# Mutational analysis of a minibinder against a Campylobacterales peptidase

The target was a peptidase from Campylobacterales, possibly a single domain of it.

Target sequence: MKNLSLEYIDIFDDNKTKNLTFSKHLINQKFNENSLFVTIVNGKSMQAVINHKALIVSDLSNKTLEDNGIYLLYYENEMWVKQYDLKNKNFISINPDFSHLVYKENDIKLVAKVLITFTNL

Starting minibinder: MIKFGPDSKEFWIMVEEGFDDIDIFIENGFPAEASNILRALIRMVEANKVDDEELKKRLEYYKKKLAELIEEAKKNQ

Predicted starting complex, target first:
Amino acid sequence: MKNLSLEYIDIFDDNKTKNLTFSKHLINQKFNENSLFVTIVNGKSMQAVINHKALIVSDLSNKTLEDNGIYLLYYENEMWVKQYDLKNKNFISINPDFSHLVYKENDIKLVAKVLITFTNL
Amino acid sequence: MIKFGPDSKEFWIMVEEGFDDIDIFIENGFPAEASNILRALIRMVEANKVDDEELKKRLEYYKKKLAELIEEAKKNQ
Repeated sequence: MKNLSLEYIDIFDDNKTKNLTFSKHLINQKFNENSLFVTIVNGKSMQAVINHKALIVSDLSNKTLEDNGIYLLYYENEMWVKQYDLKNKNFISINPDFSHLVYKENDIKLVAKVLITFTNL
Repeated sequence: MIKFGPDSKEFWIMVEEGFDDIDIFIENGFPAEASNILRALIRMVEANKVDDEELKKRLEYYKKKLAELIEEAKKNQ
């Protein structure tokens, strides 16, 4: 089985172009391999599930909201990674220090579903 | 199921949403993230062998614009 190889801009290393290579088998949900992109997380709102400076791989073709799904989204001039709460139809932070930052699904611009994260230890 | 390719409405909706995301990210100071989305759009166009001159011109426009914005961001570090 072939690996995926995705270029991205490393905002924490002088905006250099980097490459993330990993096995497709690590993603355990359906995805379109041609619409994947990498983002570096700048923030702590999803710690300790997704850490500051972690890489996330998102599927641009997947804008379907599922309970407990994790999404890249845009709200009031900021980009966020949040978890969807289907019961309340809002986006929440996993980190309790950010639990006050709750956004209604109709107030955000949904970008993509997050599929997998990579954290350098 | 998402139909995938230049003969489907879903493909073109995704392309337009991708450009919209890129525009929003550029406008609000996220050129690195916009560039990463553009890479996905280019890959989709190449993988589906899309032969659409206007789309190719749009992709080249964003590629040049984002290269300039990324280079400018390096100078401000």

All structures and effects on binding were predicted by computation, and none was measured.

## The second helix and neighbouring positions

When the first design changed F to D at position 30, A to N at position 32 and R to H at position 43, binding was predicted to be far poorer. In the starting binder, F30 lay against target M79, A32 touched target I9, and R43 hydrogen-bonded to the backbone of target L36. The variant could not be placed reliably, so no single cause emerged, and the starting design remained the incumbent.

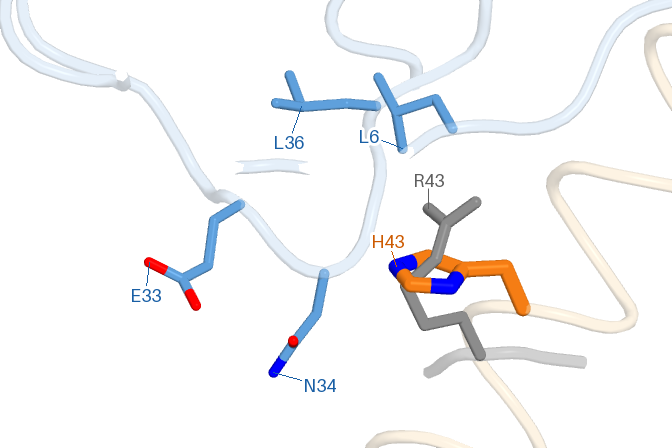
R to H at position 43 near target N34 and L36, with the old side chain gray, the new one orange and target residues blue. Only one of the repeated predictions is pictured each time, with dashes for its possible hydrogen bonds; some don't hold up in repeat predictions, and the text doesn't count them.

With the binder carrying F to V at position 4, E to A at position 33 and I to D at position 37, its computed affinity fell sharply. Again no dependable complex emerged. Binder E33 had rested on target M79, and binder I37 on target F37 and L60, where burying a carboxylate would plausibly be costly.

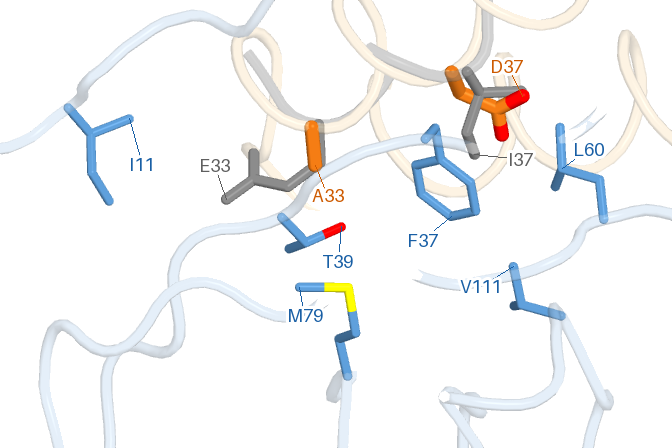
I to D at position 37 and E to A at position 33, with target F37, L60 and M79.

For this binder, E to W at position 17, M to T at position 44 and K to Y at position 74 were together predicted to be binding-neutral. The tryptophan lay against target K63, while the threonine traded packing on target N34 and S35 for a hydrogen bond to that asparagine's backbone. The tyrosine kept target D14 but lost target N15. Gains and losses may have cancelled, and the incumbent stood.

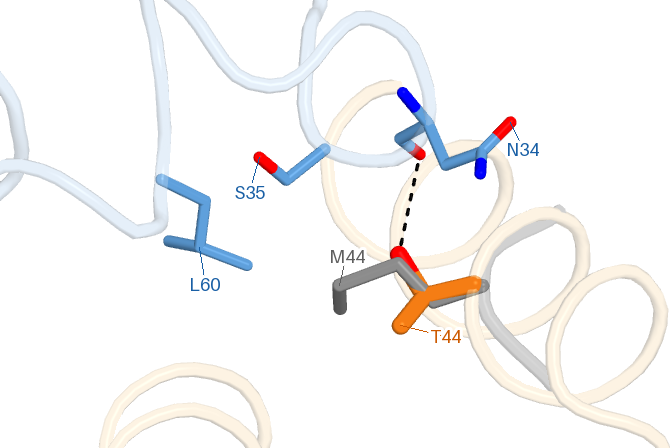
M to T at position 44, with target N34, S35 and L60.

## The N-terminal loop and first helix

When I to N at position 2, F to Y at position 4 and D to E at position 20 were made, binding was predicted to be better, and this design became the incumbent. The longer binder E20 settled against target K109, which the aspartate had only grazed. Binder Y4 brushed target S61 and binder N2 made no lasting contact, so the interface explained the gain only in part.

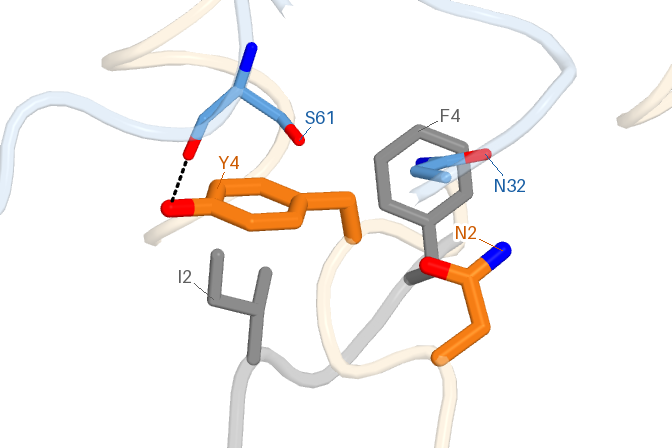
F to Y at position 4 and I to N at position 2, with target N32 and S61.

With M to V at position 14 alone, the modelled affinity rose, and the mutation was retained. The methionine had touched target S61, whereas the valine also met target L60, and binder E17 gained a salt bridge to target K63. The compact side chain may have let the first helix seat more closely.

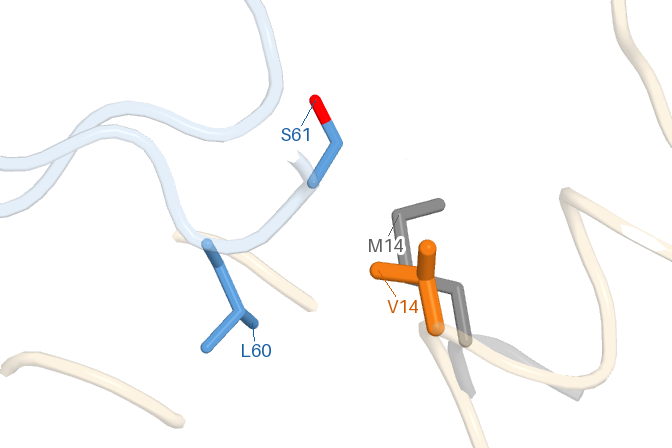
M to V at position 14, with target L60 and S61.

The combination of M to N at position 1, F to L at position 11 and D to V at position 21 was predicted to help binding and was carried forward. Binder N1 hydrogen-bonded to target E33, while binder L11 stayed off the interface. Binder V21 gave up the aspartate's salt bridges to target K63 and K109 but still lay on target V111, and binder E20 now paired with that K109. Position 21 may therefore suit a nonpolar residue when nearby glutamates serve the lysines.

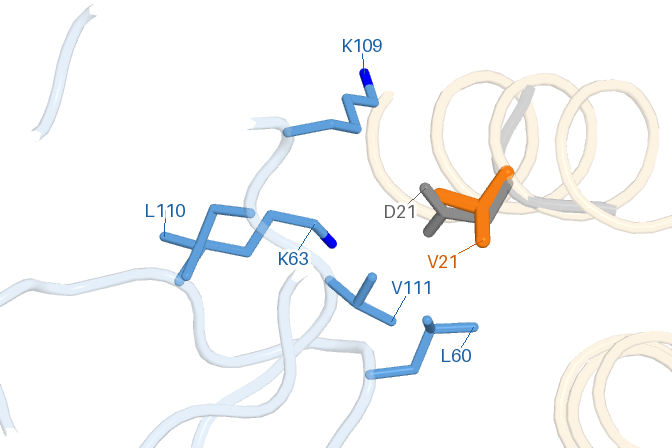
D to V at position 21, with target K63, K109 and V111.

## The central face and its edges

When F to Y at position 25, F to M at position 30 and A to D at position 40 were introduced, predicted binding was much poorer, and the design was set aside. No trustworthy binding mode was found. Both binder phenylalanines had covered target Y74 and M79, and binder A40 had sat against target S35, perhaps with little room for a larger, charged group.

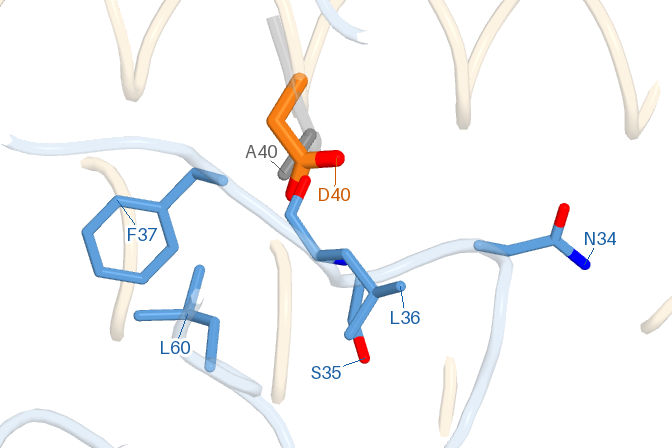
A to D at position 40, with target S35, F37 and L60.

With only R to A at position 43, the binder's expected affinity fell, and the arginine was kept. It had hydrogen-bonded to the backbone of target N34 and L36, which an alanine side chain cannot do. A new backbone hydrogen bond from binder M44 to target N34 apparently did not compensate.

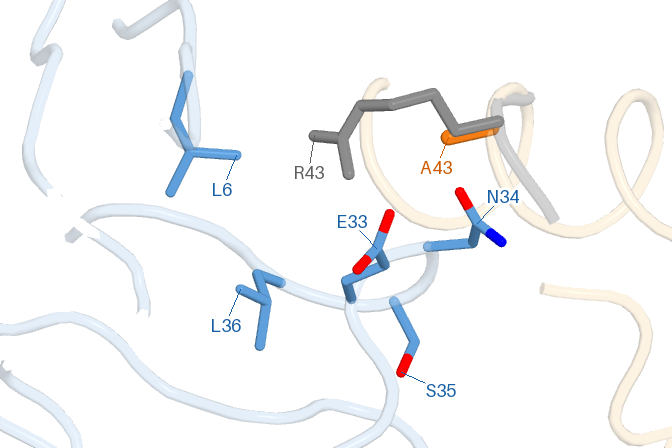
R to A at position 43, with target N34, S35 and L36.

Together, K to L at position 3, N to Y at position 28 and R to Y at position 43 were predicted to hinder binding severely and were discarded. Binder L3 merely skimmed target N34. Binder Y28 lay on target N77, forfeiting the asparagine's hydrogen bond to target Y74, which binder F30 also left. Binder Y43 touched target N34 without the arginine's backbone hydrogen bonds, again suggesting that these mattered.

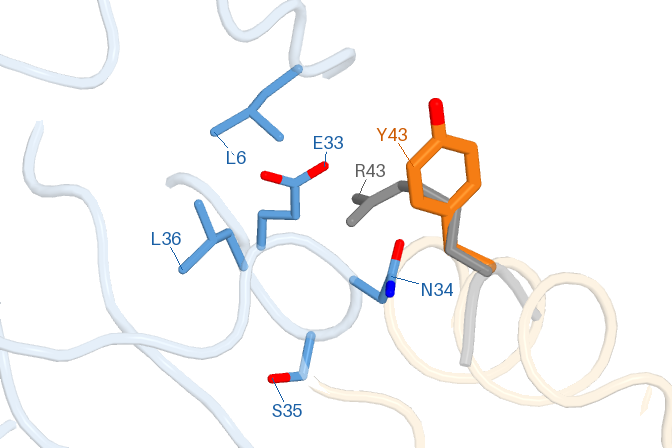
R to Y at position 43, with target N34 and L36.

When A to S at position 32 was made alone, binding was predicted to be poorer, so the alanine stayed. The serine remained against target I9 and even added a hydrogen bond to target N15. The contacts thus did not explain the loss, although shedding water from a hydroxyl beside an isoleucine may have cost more than the bond returned.

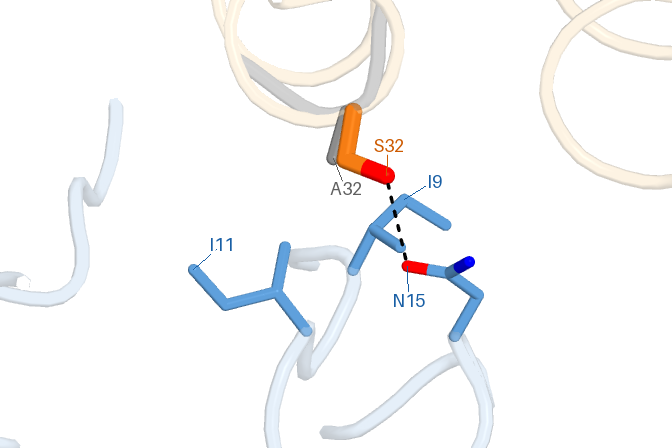
A to S at position 32, with target I9 and N15.

## The loops and the helical contacts

With K to Y at position 3, P to L at position 6 and L to I at position 41, the computed affinity rose, giving a new incumbent. Binder Y3 lay against target K24 and F31, binder L6 reached target S61, and binder I41 preserved the contact with target L60. Binder N2 now hydrogen-bonded to the backbone of target I27 and F31. The N-terminal loop appeared to have become an additional anchor, though no one mutation could be credited.

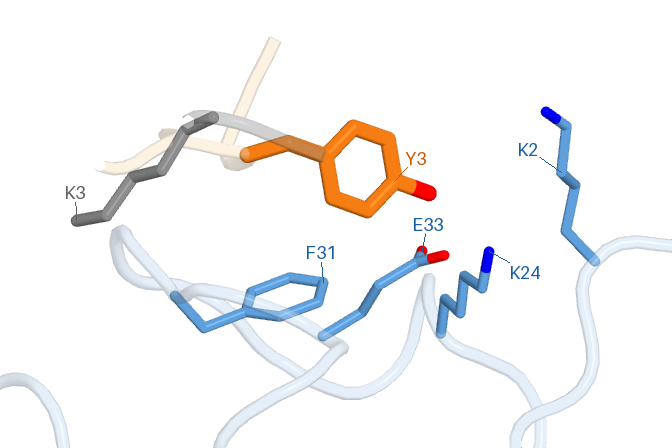
K to Y at position 3, with target K24 and F31 and the old binder superimposed on the new pose.

For this binder, L to W at position 6, E to R at position 17 and I to E at position 37 were predicted to hinder binding greatly and were not adopted. The tryptophan spread across target N32, S35 and S61, but binder N2 and Y4 lost backbone hydrogen bonds. The arginine ended the salt bridge to target K63. The glutamate, like the earlier aspartate, put a probably unwelcome charge where isoleucine had met target F37 and L60.

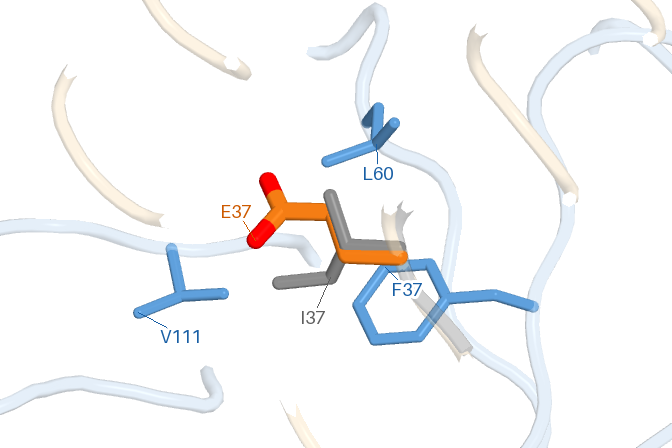
I to E at position 37, with target F37, L60 and V111.

When F to L at position 30, N to L at position 36 and M to P at position 44 were combined, binding was predicted to be far poorer, and the incumbent held. Binder L30 lost hold of target Y74 and M79. Binder L36 touched target E7, Y8 and I9 but could not reproduce the asparagine's hydrogen bonds to the backbone of target I9 and V38. The proline lost target S35 and may also have strained its helix.

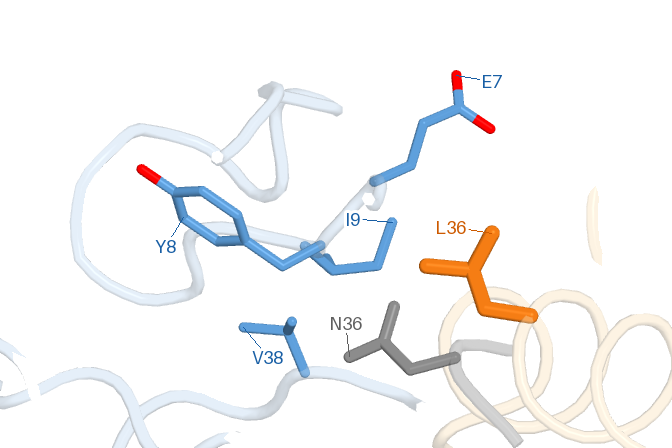
N to L at position 36, with target Y8, I9 and V38.

With I to N at position 24, S to L at position 35 and N to Y at position 36, the modelled affinity dropped steeply, and the design was rejected. Binder N24 lost target K109, while binder L35 gained packing on target I9. Binder Y36 made broad contact and still hydrogen-bonded to the backbone of target I9, but no longer to target V38. Binder F30 left target Y74 and M79, suggesting that added bulk had displaced it.

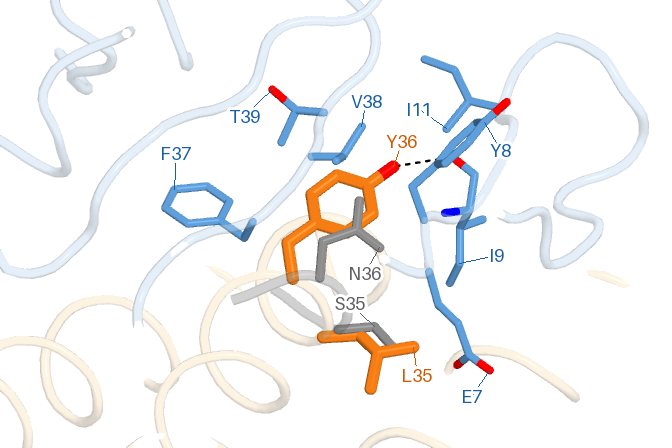
N to Y at position 36 and S to L at position 35, with target Y8, I9, F37 and V38.

## Aromatic side chains across the interface

The set of Y to F at position 4, I to F at position 24 and K to L at position 74 was predicted to hinder binding markedly and was dropped. In the incumbent, binder Y4 lay along target K30, F31, N32 and S61 and hydrogen-bonded to target D59, whereas the phenylalanine only grazed target N32. Binder F24 lost target K109, and binder L74 lost target N15.

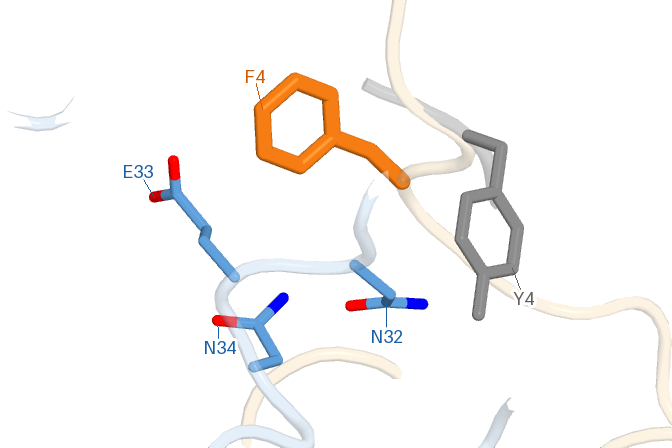
Y to F at position 4, with target N32, E33 and N34 and the old binder superimposed on the new pose.

When Y to W at position 3 was made alone, predicted binding was comparable, and the tyrosine stayed. The tryptophan lost target K24 and scarcely reached target F31, which suggested that close packing at this position was dispensable.

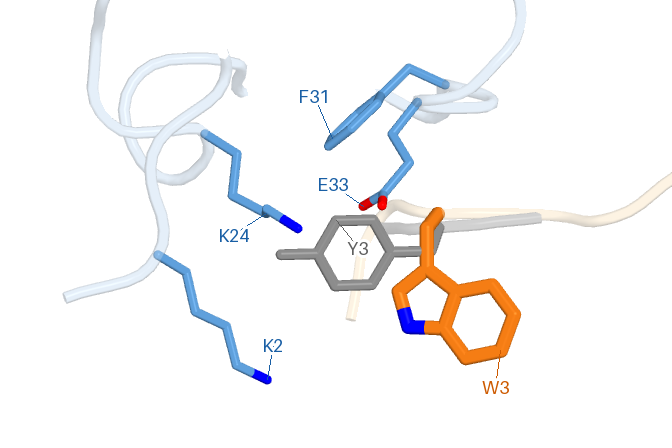
Y to W at position 3, with target K24 and F31.

With Y to F at position 4, F to Y at position 30 and I to V at position 70, the expected affinity fell, leaving the incumbent in place. This time binder F4 kept its backbone hydrogen bonds to target F31 and N32 but lost target D59 and S61, so removing the hydroxyl need not detach the loop. Binder Y30 exchanged packing on target Y74 for a hydrogen bond to the backbone of target N77, and binder V70 no longer reached target N15.

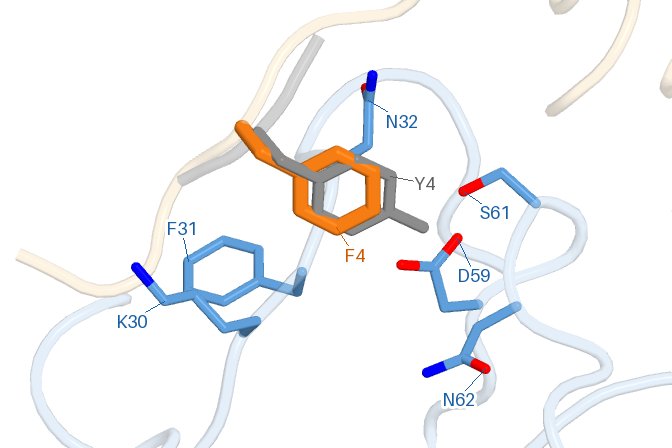
Y to F at position 4, with target F31, N32, D59 and S61.

For this binder, G to S at position 18, N to Y at position 36 and A to L at position 40 were predicted to hinder binding heavily and were not kept. The complex could not be modelled with confidence. Each mutation enlarged a binder residue facing the target, near target L60, Y8 and S35 respectively, so crowding was a plausible cause.

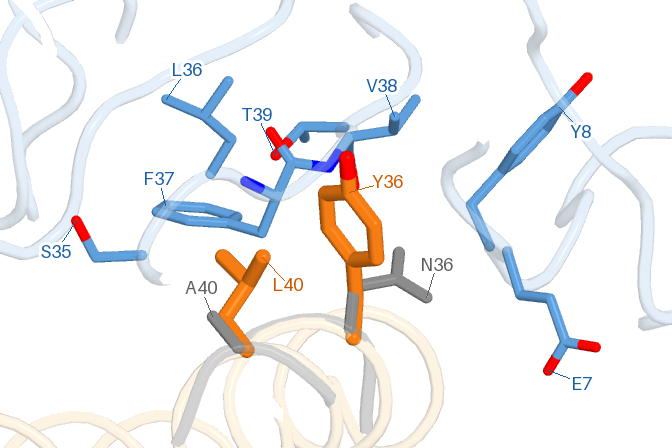
N to Y at position 36 and A to L at position 40, with target Y8, S35 and V38 and the variant superimposed on the earlier pose.

## The interface as a whole

The best design was the one that introduced Y3, L6 and I41 into the binder, and it was predicted to bind far better than the start.

Final sequence: NNYYGLDSKELWIVVEEGFEVIDIFIENGFPAEASNILRAIIRMVEANKVDDEELKKRLEYYKKKLAELIEEAKKNQ

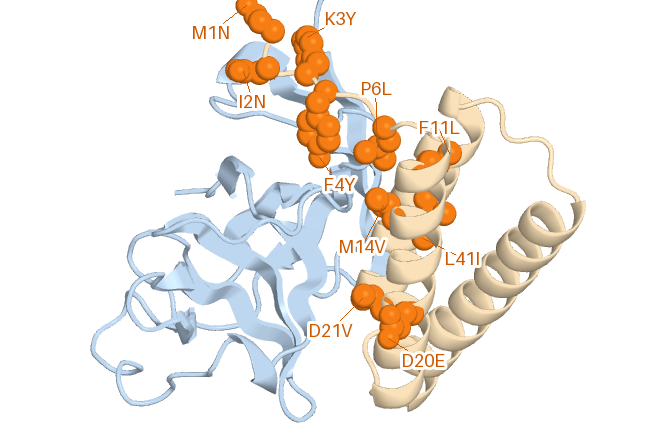
The final complex, with the target pale blue, the binder pale orange and side chains differing from the start as orange spheres.

The predictions favored nonpolar binder residues on the target's hydrophobic patches: V14, I37 and I41 at target L60, V21 at target V111, and I24, F25 and F30 around target Y74 and M79. They also favored precisely placed polar groups, with binder R43 and N36 bonding to the target backbone, binder N28 to target Y74, and binder E17 and E20 to target K63 and K109. In the N-terminal loop, they favored backbone pairing with target F31 and a tyrosine at position 4 reaching target D59.

Single mutations supported valine at binder position 14, alanine at 32 and arginine at 43, while position 3 accepted either tyrosine or tryptophan. On the weaker evidence of combined mutations, the predictions argued against acidic residues at binder position 37, replacing the phenylalanine at 30 or the asparagine at 36, and enlarging the alanine at 40.